# Side-chain chemistry at a minibinder interface with a PaaI family thioesterase

An exposed strand edge beside a largely nonpolar helix poses two chemical problems at once. The strand's backbone needs precisely aligned hydrogen-bond partners, while the helix needs side chains that shield it from water without disturbing that alignment. A PaaI family thioesterase from Pseudomonadota presents such a site, and here it is the target of an 85-residue minibinder.

Target sequence: ARRDAGAAGLCTAGGILHGGAYMAFADTLGAVGTVMSLAKGQSTTTTGSSTKFIRGAPVGSTVTGHSVALHRGRRTHVWQTEVRNAEGKLCAVVTQTQLVMGAA

Starting binder sequence: QERITIDASMGLITTMKINDGTAVFYIPLPASVDEDTFERIAKILEEAAKKHRFTVEMSEEEVEVIDKKDGKLIPARVLYVTWKQ

A model of the two together, with the target as the first chain:
């Protein structure tokens, strides 16, 4: 069904949650992964993020996120998160850079 | 009741169920994770919710999870997270 050809101010029902939830989900997984590698007194923040949306997931469905560290340096960790639907099909790929801060 | 699977060697795996206005997911952590690290993770989940303008509810449970590597049950601390628009 057509949602809103040309309706500039209209969001889809649950639209921000669909896209925003994917972004929040992936951002969270990369940050969590980074924190598990940090020394006491260090912290992390996201300094860059890139998302490729491939397929939407319907409301009520389950998606799986799998985050893998592509790089773990002293100052920078890079994470890639793949989000897949219940059929295993790729829905989104997120790459994010986590800055490691503190003690130095 | 279906058990949670963990892949501690490769990274972080979790699932999220998205309903209208609500996202429910979990963060499974090995039982060996110290309290400081656990608190930092909880803070990250709260800050992510705030950043995206969700409210957040969290609960914690110690449960046995399946280690994906060998299929064995291991103890874990699982944070259950609800983000609500």
């Amino acid at each position: 069904a057509r949602r809103d050809a040309g309706a500039a101010g209209l969001c889809t029902a649950g639209g921000i949650l669909h896209g925003g939830a994917y972004m929040a989900f992936a951002d969270t997984l990369g940050a969590v992964g980074t924190v598990m590698s940090l020394a006491k007194g260090q912290s992390t923040t996201t300094t860059g993020s890139s998302t490729k949306f491939i397929r939407g997931a319907p409301v009520g469905s389950t998606v799986t996120g799998h985050s893998v560290a592509l790089h773990r340096g002293r100052r920078t960790h890079v994470w890639q998160t793949e989000v897949r639907n219940a059929e295993g099909k790729l829905c989104a790929v997120v790459t994010q850079t986590q800055l490691v801060m503190g003690a130095a | 009741q279906e058990r949670i699977t963990i892949d501690a060697s490769m990274g972080l795996i979790t699932t999220m169920k998205i309903n209208d206005g609500t996202a429910v997911f979990y963060i499974p952590l090995p039982a060996s994770v110290d309290e400081d690290t656990f608190e930092r993770i909880a803070k990250i989940l709260e800050e992510a919710a705030k950043k995206h303008r969700f409210t957040v509810e969290m609960s914690e449970e110690e449960v046995e999870v399946i280690d994906k590597k060998d299929g064995k049950l291991i103890p874990a601390r699982v944070l259950y997270v609800t983000w609500k628009q």

All structures and outcomes described here are model-based predictions, and none has been tested experimentally.

In the starting design, the binder's first strand pairs with the target through backbone hydrogen bonds, from binder L12, T14, M16 and I18 to the target segment between G60 and S67. The binder's first helix and second strand lie against the target helix spanning G20 to M36. Each candidate is made from the best design so far and compared with it.

## L45A

With L45A, predicted binding improves. Leucine at this position in the binder's first helix rests against target T28, which alanine only grazes. Elsewhere, binder I27 reaches target V32, binder I18 meets target V59, and the backbone of binder M10 hydrogen-bonds to target H66. The smaller side chain may let the surrounding surfaces settle together. L45A is carried forward.

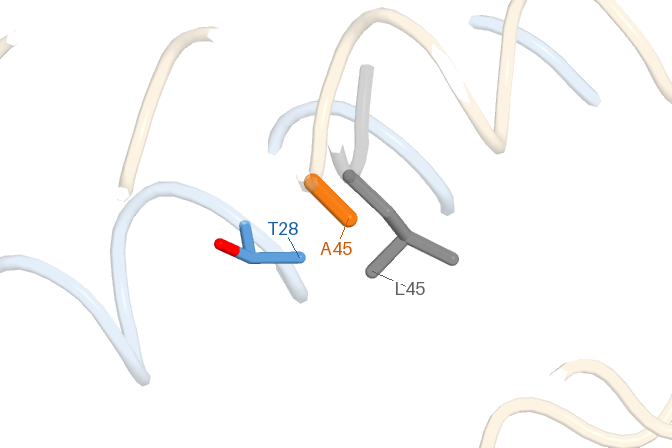
L45A beside target T28, with the old side chain in gray, the new one in orange and target residues in blue. These views use one predicted model apiece and draw its polar contacts as dashes; a bond that most other predictions lack is treated as absent in the text.

## F25Q/R40G

Consider next F25Q/R40G, which is predicted to hurt binding. Binder F25, on the second strand, contacts target F25 and T28. Glutamine still meets target F25 and hydrogen-bonds to its backbone, but loses T28. In the binder's helix, glycine removes the hydrogen bond from R40 to the backbone of target Q42. Either the lost aromatic surface or a more flexible helix could be responsible, and the pair is discarded.

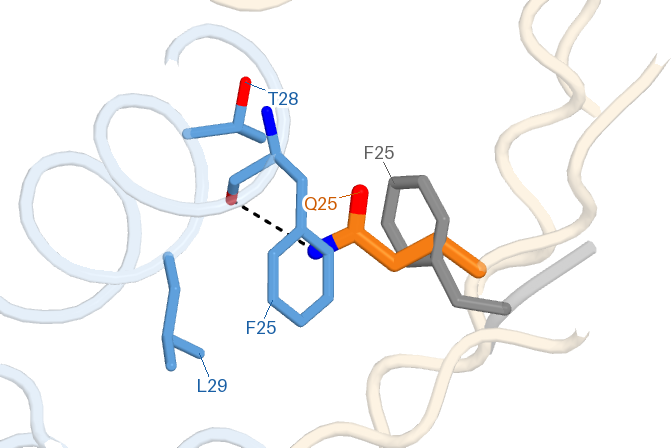
F25Q with target F25, T28 and L29.

## K17N/F54P

On evaluation, the K17N/F54P candidate is predicted to bind far more weakly than the best design so far. On the first strand, asparagine trades lysine's hydrogen bond to the target G60 backbone for one to target T62. Binder F54, in a loop, covers target G9, L10 and A21, whereas proline makes no lasting contact. Uncovering that patch seems the likelier cause, although the substitutions are not separated. Neither is kept.

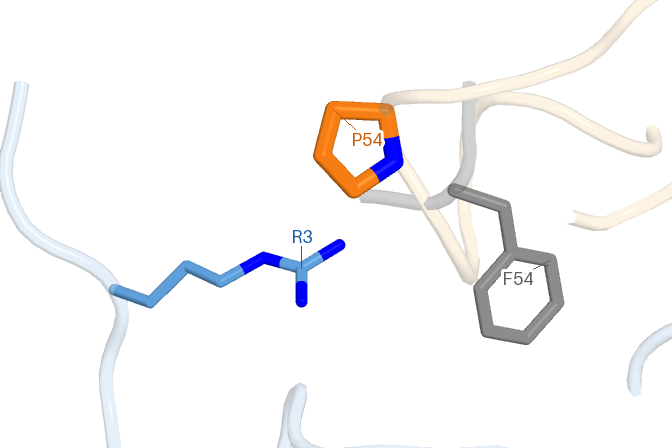
F54P with target R3, the old binder superimposed on the new pose.

## L12Q/T22F

Carrying L12Q/T22F, the binder is essentially unchanged in predicted binding. Glutamine at position 12 preserves the backbone pairing with target S67 and the contact with target V32, but gives up target L29. On the second strand, phenylalanine at position 22 only brushes target L10, as threonine does, so its ring appears to find little use. The pair is not adopted.

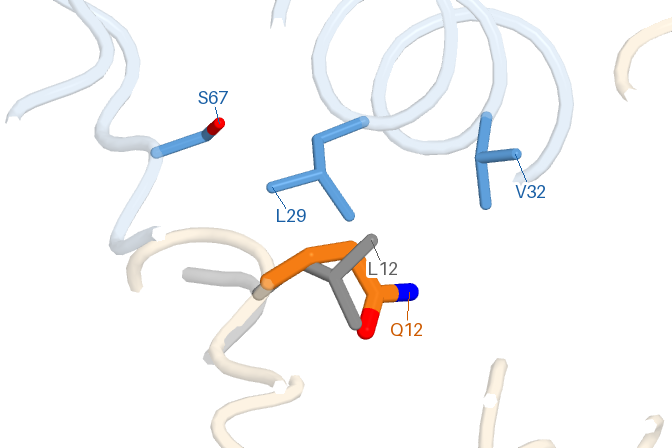
L12Q with target L29, V32 and S67.

## L29V

With L29V, modelled binding holds steady. Binder L29, on the second strand, leans on target M36, and the shorter valine has no persistent partner. Binder I41 also loses its contact with target V35. These nonpolar contacts appear dispensable, but removing them in this way brings no advantage, and the substitution is set aside.

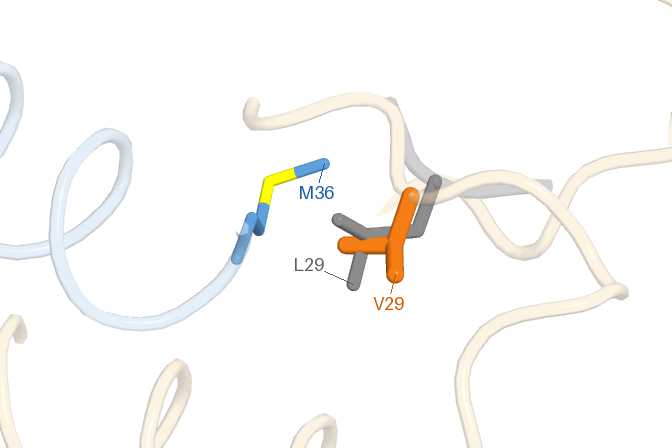
L29V beside target M36.

## R40L

Turning to R40L, the prediction is little change in binding. Leucine replaces arginine's hydrogen bond to the target Q42 backbone with a nonpolar contact to target V35, and nearby contacts with target V32 and M36 rearrange. The hydrogen bond thus seems replaceable, suggesting that its loss alone does not explain F25Q/R40G. Arginine stays.

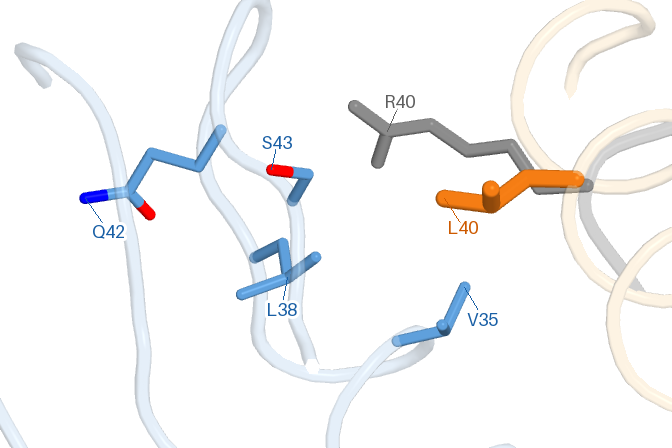
R40L with target V35, L38, Q42 and S43.

## T37I

When evaluated, the T37I candidate is expected to bind about as strongly as the best design so far. Threonine in the binder's helix sits at the fringe of target V35 and M36. Isoleucine engages target V35 more fully, but binder I41 loses that same partner. One nonpolar contact may simply replace another, and T37I is not retained.

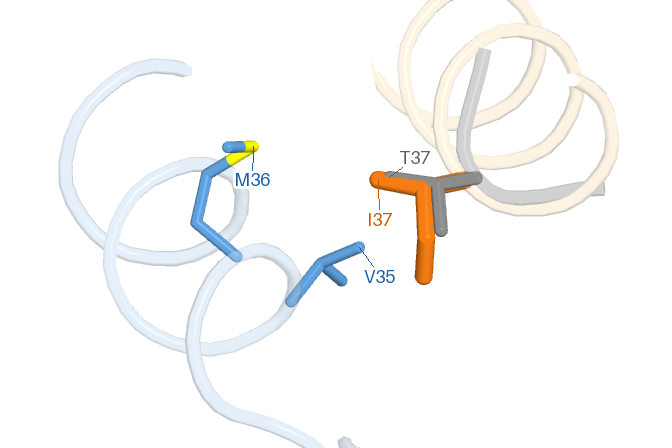
T37I beside target V35 and M36.

## A8P

Carrying A8P, the binder matches the best design so far in computed binding. Position 8 lies in a loop before the first strand, where neither alanine nor proline holds a contact with the target. Proline's restricted backbone appears tolerated here without helping the interface, so alanine remains.

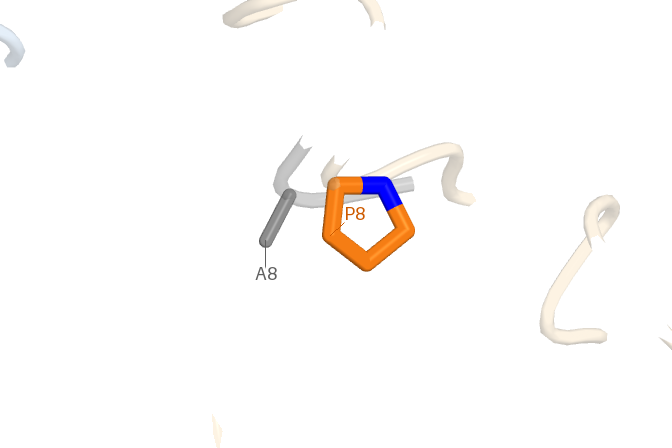
A8P, with no target residue near enough to be drawn.

## I13M/I18F

With I13M/I18F, predicted binding stays level. Both positions lie on the pairing strand. Methionine keeps the contact with target H66 and adds target T64. Phenylalanine preserves the backbone bonds and isoleucine's contacts with target L17, V59 and V63, while spreading onto target C11, A57, P58, S61 and T62. Binder Q85, however, loses its packing against target L10. The contacts do not clearly explain why the broader footprint earns nothing, and neither substitution is kept.

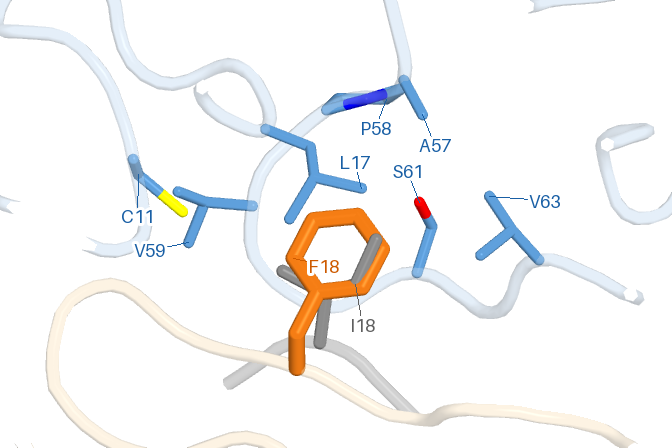
I18F among target C11, L17, A57, P58, V59, S61 and V63.

## I13V/K17R

The next case is I13V/K17R, which leaves predicted binding about the same. Valine, branched like isoleucine and similarly suited to a strand, maintains the contact with target H66. Arginine loses lysine's hydrogen bond to the target G60 backbone and only skims target S61 and T62. That bond may be worth little in competition with water. The pair is set aside.

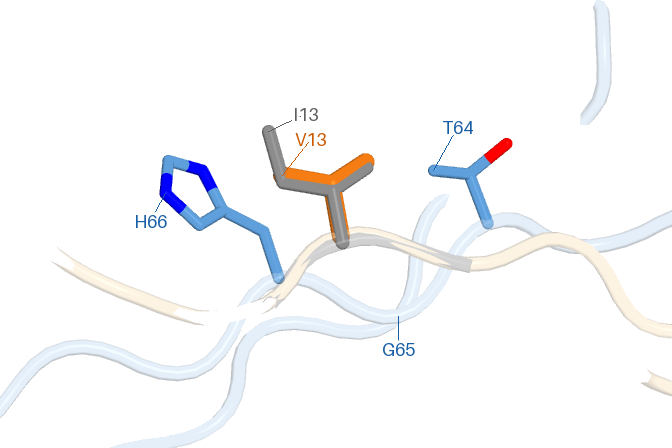
I13V with target T64, G65 and H66.

## N19G/L29A

Evaluation of N19G/L29A predicts stronger binding than for the best design so far. On the first strand, glycine remains as marginal to target C11 and V59 as asparagine is. On the second, alanine largely withdraws from target M36. Binder I18 gains target A57, while binder I41 loses target V35. Glycine may give neighbouring I18 freedom to settle, or alanine may relieve crowding, but neither can be credited alone. Both are carried forward alongside L45A.

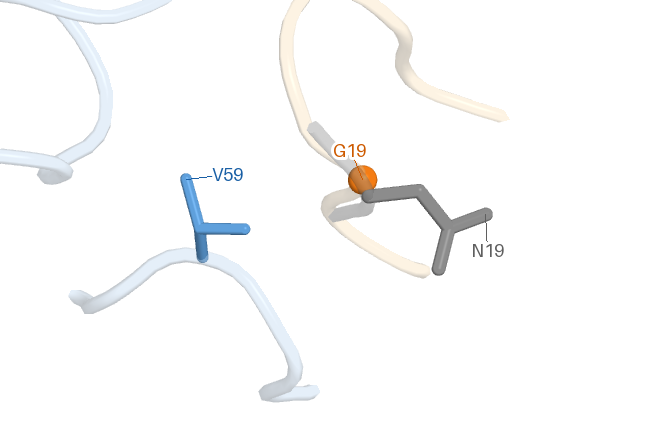
N19G beside target V59.

## S9N

Bearing S9N, the binder is about equal in predicted binding to the updated best design so far. Serine in this loop has no regular target partner. With asparagine, a hydrogen bond involving the backbone links the position to target R72, and binder M10 pairs with the backbone of target A69. The cost of displacing water and ordering a loop may cancel these gains. S9N is not adopted.

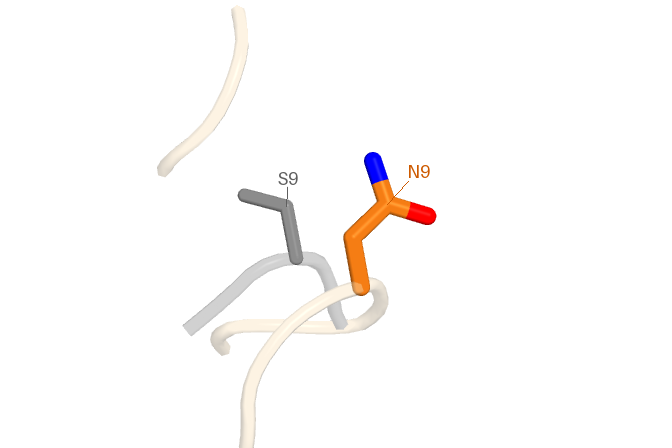
S9N, with no target residue close enough to appear.

## I44V/H52Y

With I44V/H52Y, computed binding holds steady. Both substitutions lie in the binder's helix. Valine retains target T28, A31 and V32 but no longer reaches V35. Tyrosine keeps histidine's contacts with target G20 and A24 and adds M23, while losing the hydrogen bond to the G20 backbone. The effects may be individually small or may offset each other, and the pair is left behind.

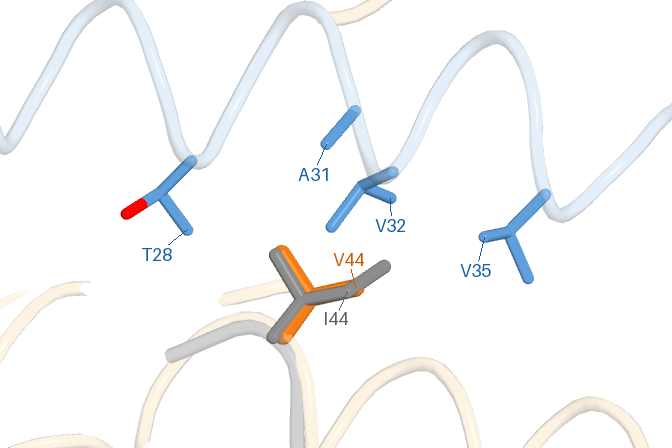
I44V with target T28, A31, V32 and V35.

## Q85K

Consider now Q85K, which hurts predicted binding. The binder's terminal glutamine lies against target G9 and L10 and hydrogen-bonds to the backbone of target L10 and C11. Lysine sustains none of this, and the contacts of binder F54 with target G9 and binder W83 with target L10 also disappear. A neutral amide, able both to donate and to accept hydrogen bonds, probably suits this target loop better than a charged amine. Glutamine stays.

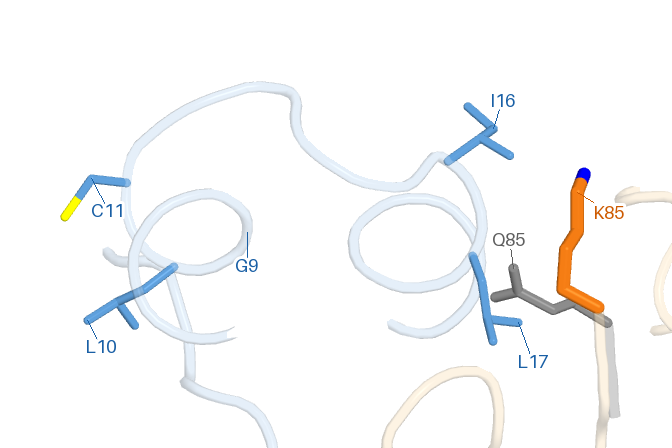
Q85K with target G9, L10, C11, I16 and L17.

## G11N/T14A

Once evaluated, G11N/T14A is predicted to bind more weakly than the best design so far. Asparagine in the loop approaches target V68, A69 and R72 without engaging them firmly. Alanine on the first strand keeps the backbone bond to target G65 and the contact with target F25, but loses target L29. New hydrogen bonds from binder D7 to target H66 and binder T15 to target T64 do not compensate. The cost could lie in losing glycine's flexibility or threonine's packing and strand preference. The pair is discarded.

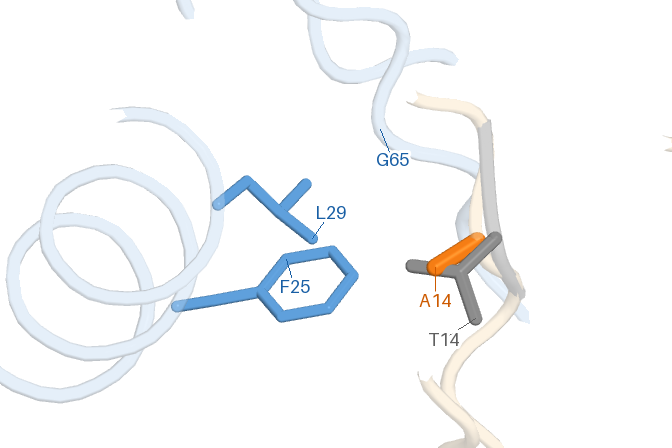
T14A with target F25, L29 and G65.

## F25M

Carrying F25M, the binder is greatly impaired in predicted binding. Methionine touches the same target residues as phenylalanine, F25 and T28, so the local partners do not explain the size of the loss. Farther away, binder T15 loses target T62 and T64, and binder F54 loses target G9, despite gains at target H66 and M23. The rigid ring may support the wider interface in a way that a flexible chain cannot, which also fits the F25Q/R40G result. Phenylalanine is retained.

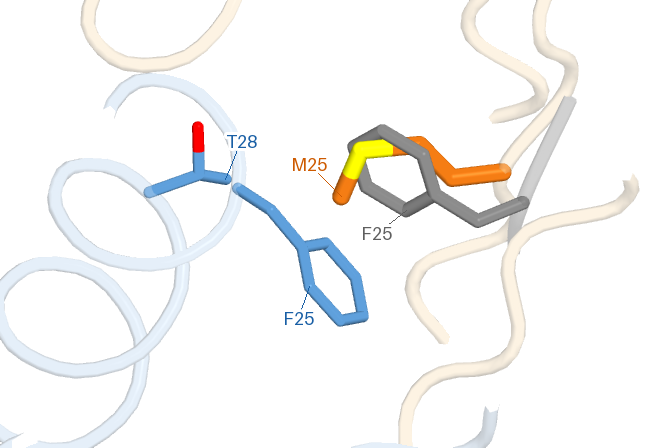
F25M beside target F25 and T28.

## T15M/H52Y

With T15M/H52Y, modelled binding weakens. Threonine on the pairing strand spans target T62 and T64, whereas methionine holds only T62. Tyrosine again exchanges the hydrogen bond to target G20 for contact with target M23, and binder F54 and Q85 lose part of their hold on the target loop from G9 to C11. Because H52Y is tolerated alongside I44V, suspicion falls on T15M, although it is not tested alone. Neither is kept.

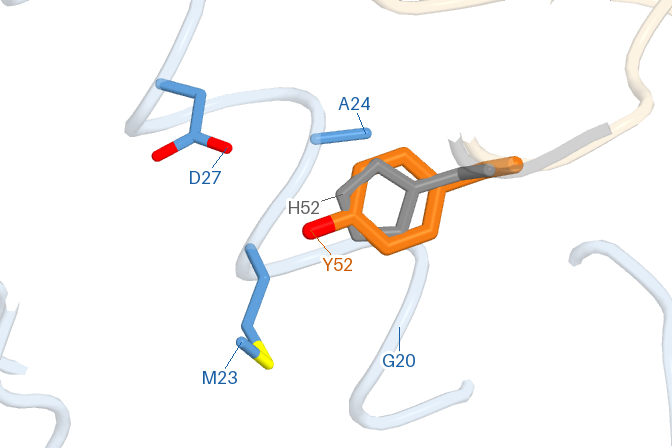
H52Y with target G20, M23, A24 and D27.

## L12V

As for L12V, it makes no appreciable difference to predicted binding. Valine loses leucine's contacts with target L29 and V32 but preserves the backbone hydrogen bond to target S67. Together with L12Q/T22F, this suggests that strand pairing matters more here than the reach of the side chain. Leucine remains.

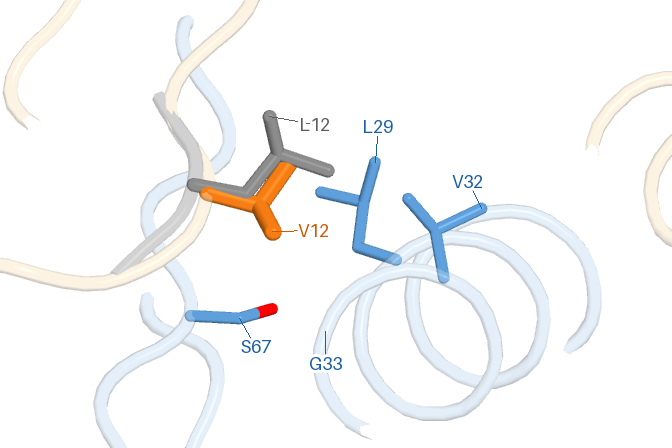
L12V with target L29, V32, G33 and S67.

## K51R

On evaluation, K51R is expected to bind about as strongly as the best design so far. Lysine in the binder's helix lies just within reach of target D27, and arginine forms a salt bridge with it. Pairing the charges may only repay the cost of partly removing them from water. The substitution is not carried forward.

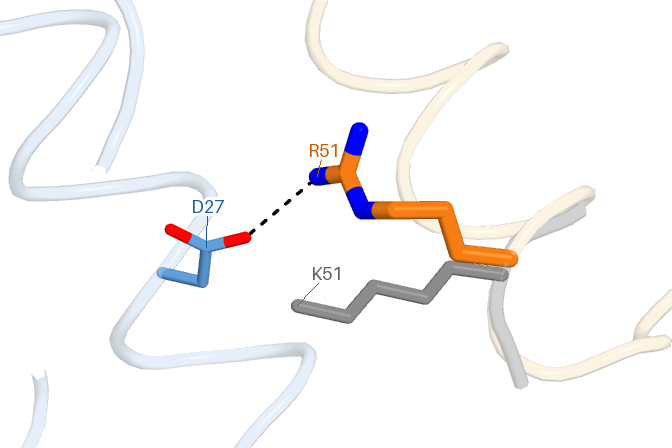
K51R beside target D27.

## The L45A/N19G/L29A design

The best design overall combines L45A with N19G/L29A. Its predicted binding is far better than that of the starting design, and its interface is modelled with confidence.

Final binder sequence: QERITIDASMGLITTMKIGDGTAVFYIPAPASVDEDTFERIAKIAEEAAKKHRFTVEMSEEEVEVIDKKDGKLIPARVLYVTWKQ

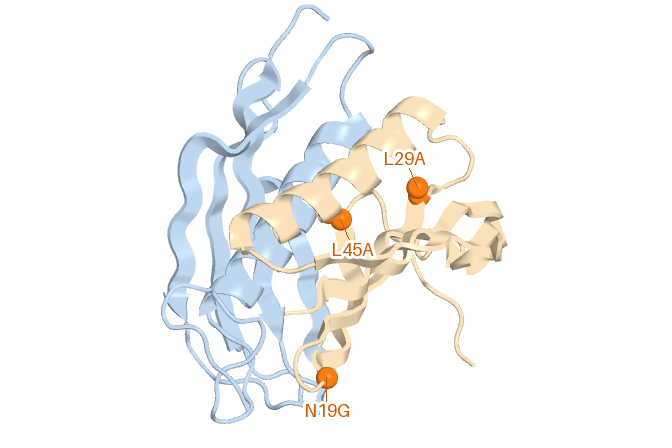
The whole final complex, with the target in pale blue, the binder in pale orange and side chains that differ from the start as orange spheres.

## What the target asks of a binder

The predictions favor a binder strand that pairs with the target edge from G60 to S67 through the backbones of binder L12, T14, M16 and I18, with nonpolar M16 and I18 covering target L17 and V63. Binder positions 12, 13 and 18 tolerate some variation. Threonine is the safer choice at 14 and 15, although the evidence for each comes from paired substitutions.

Against the target helix, the clearest preference is for phenylalanine at binder position 25, facing target F25 and T28. Aliphatic side chains at binder positions 27, 41 and 44 extend this surface around target V32, and alanine is favored over leucine at 45. Small residues at binder positions 19 and 29 are favored as a pair. Around the target loop from G9 to C11, the favored arrangement has aromatic binder F54 and W83 beside the hydrogen-bonding amide of Q85.

The changes to avoid, according to the predictions, are a flexible or polar replacement for binder F25, lysine at 85 and probably proline at 54. Added bulk, peripheral hydrogen bonds and a salt bridge to target D27 bring no clear computed benefit. The modelled site rewards a binder that keeps its strand pairing and aromatic contacts while carrying less bulk at selected positions around them.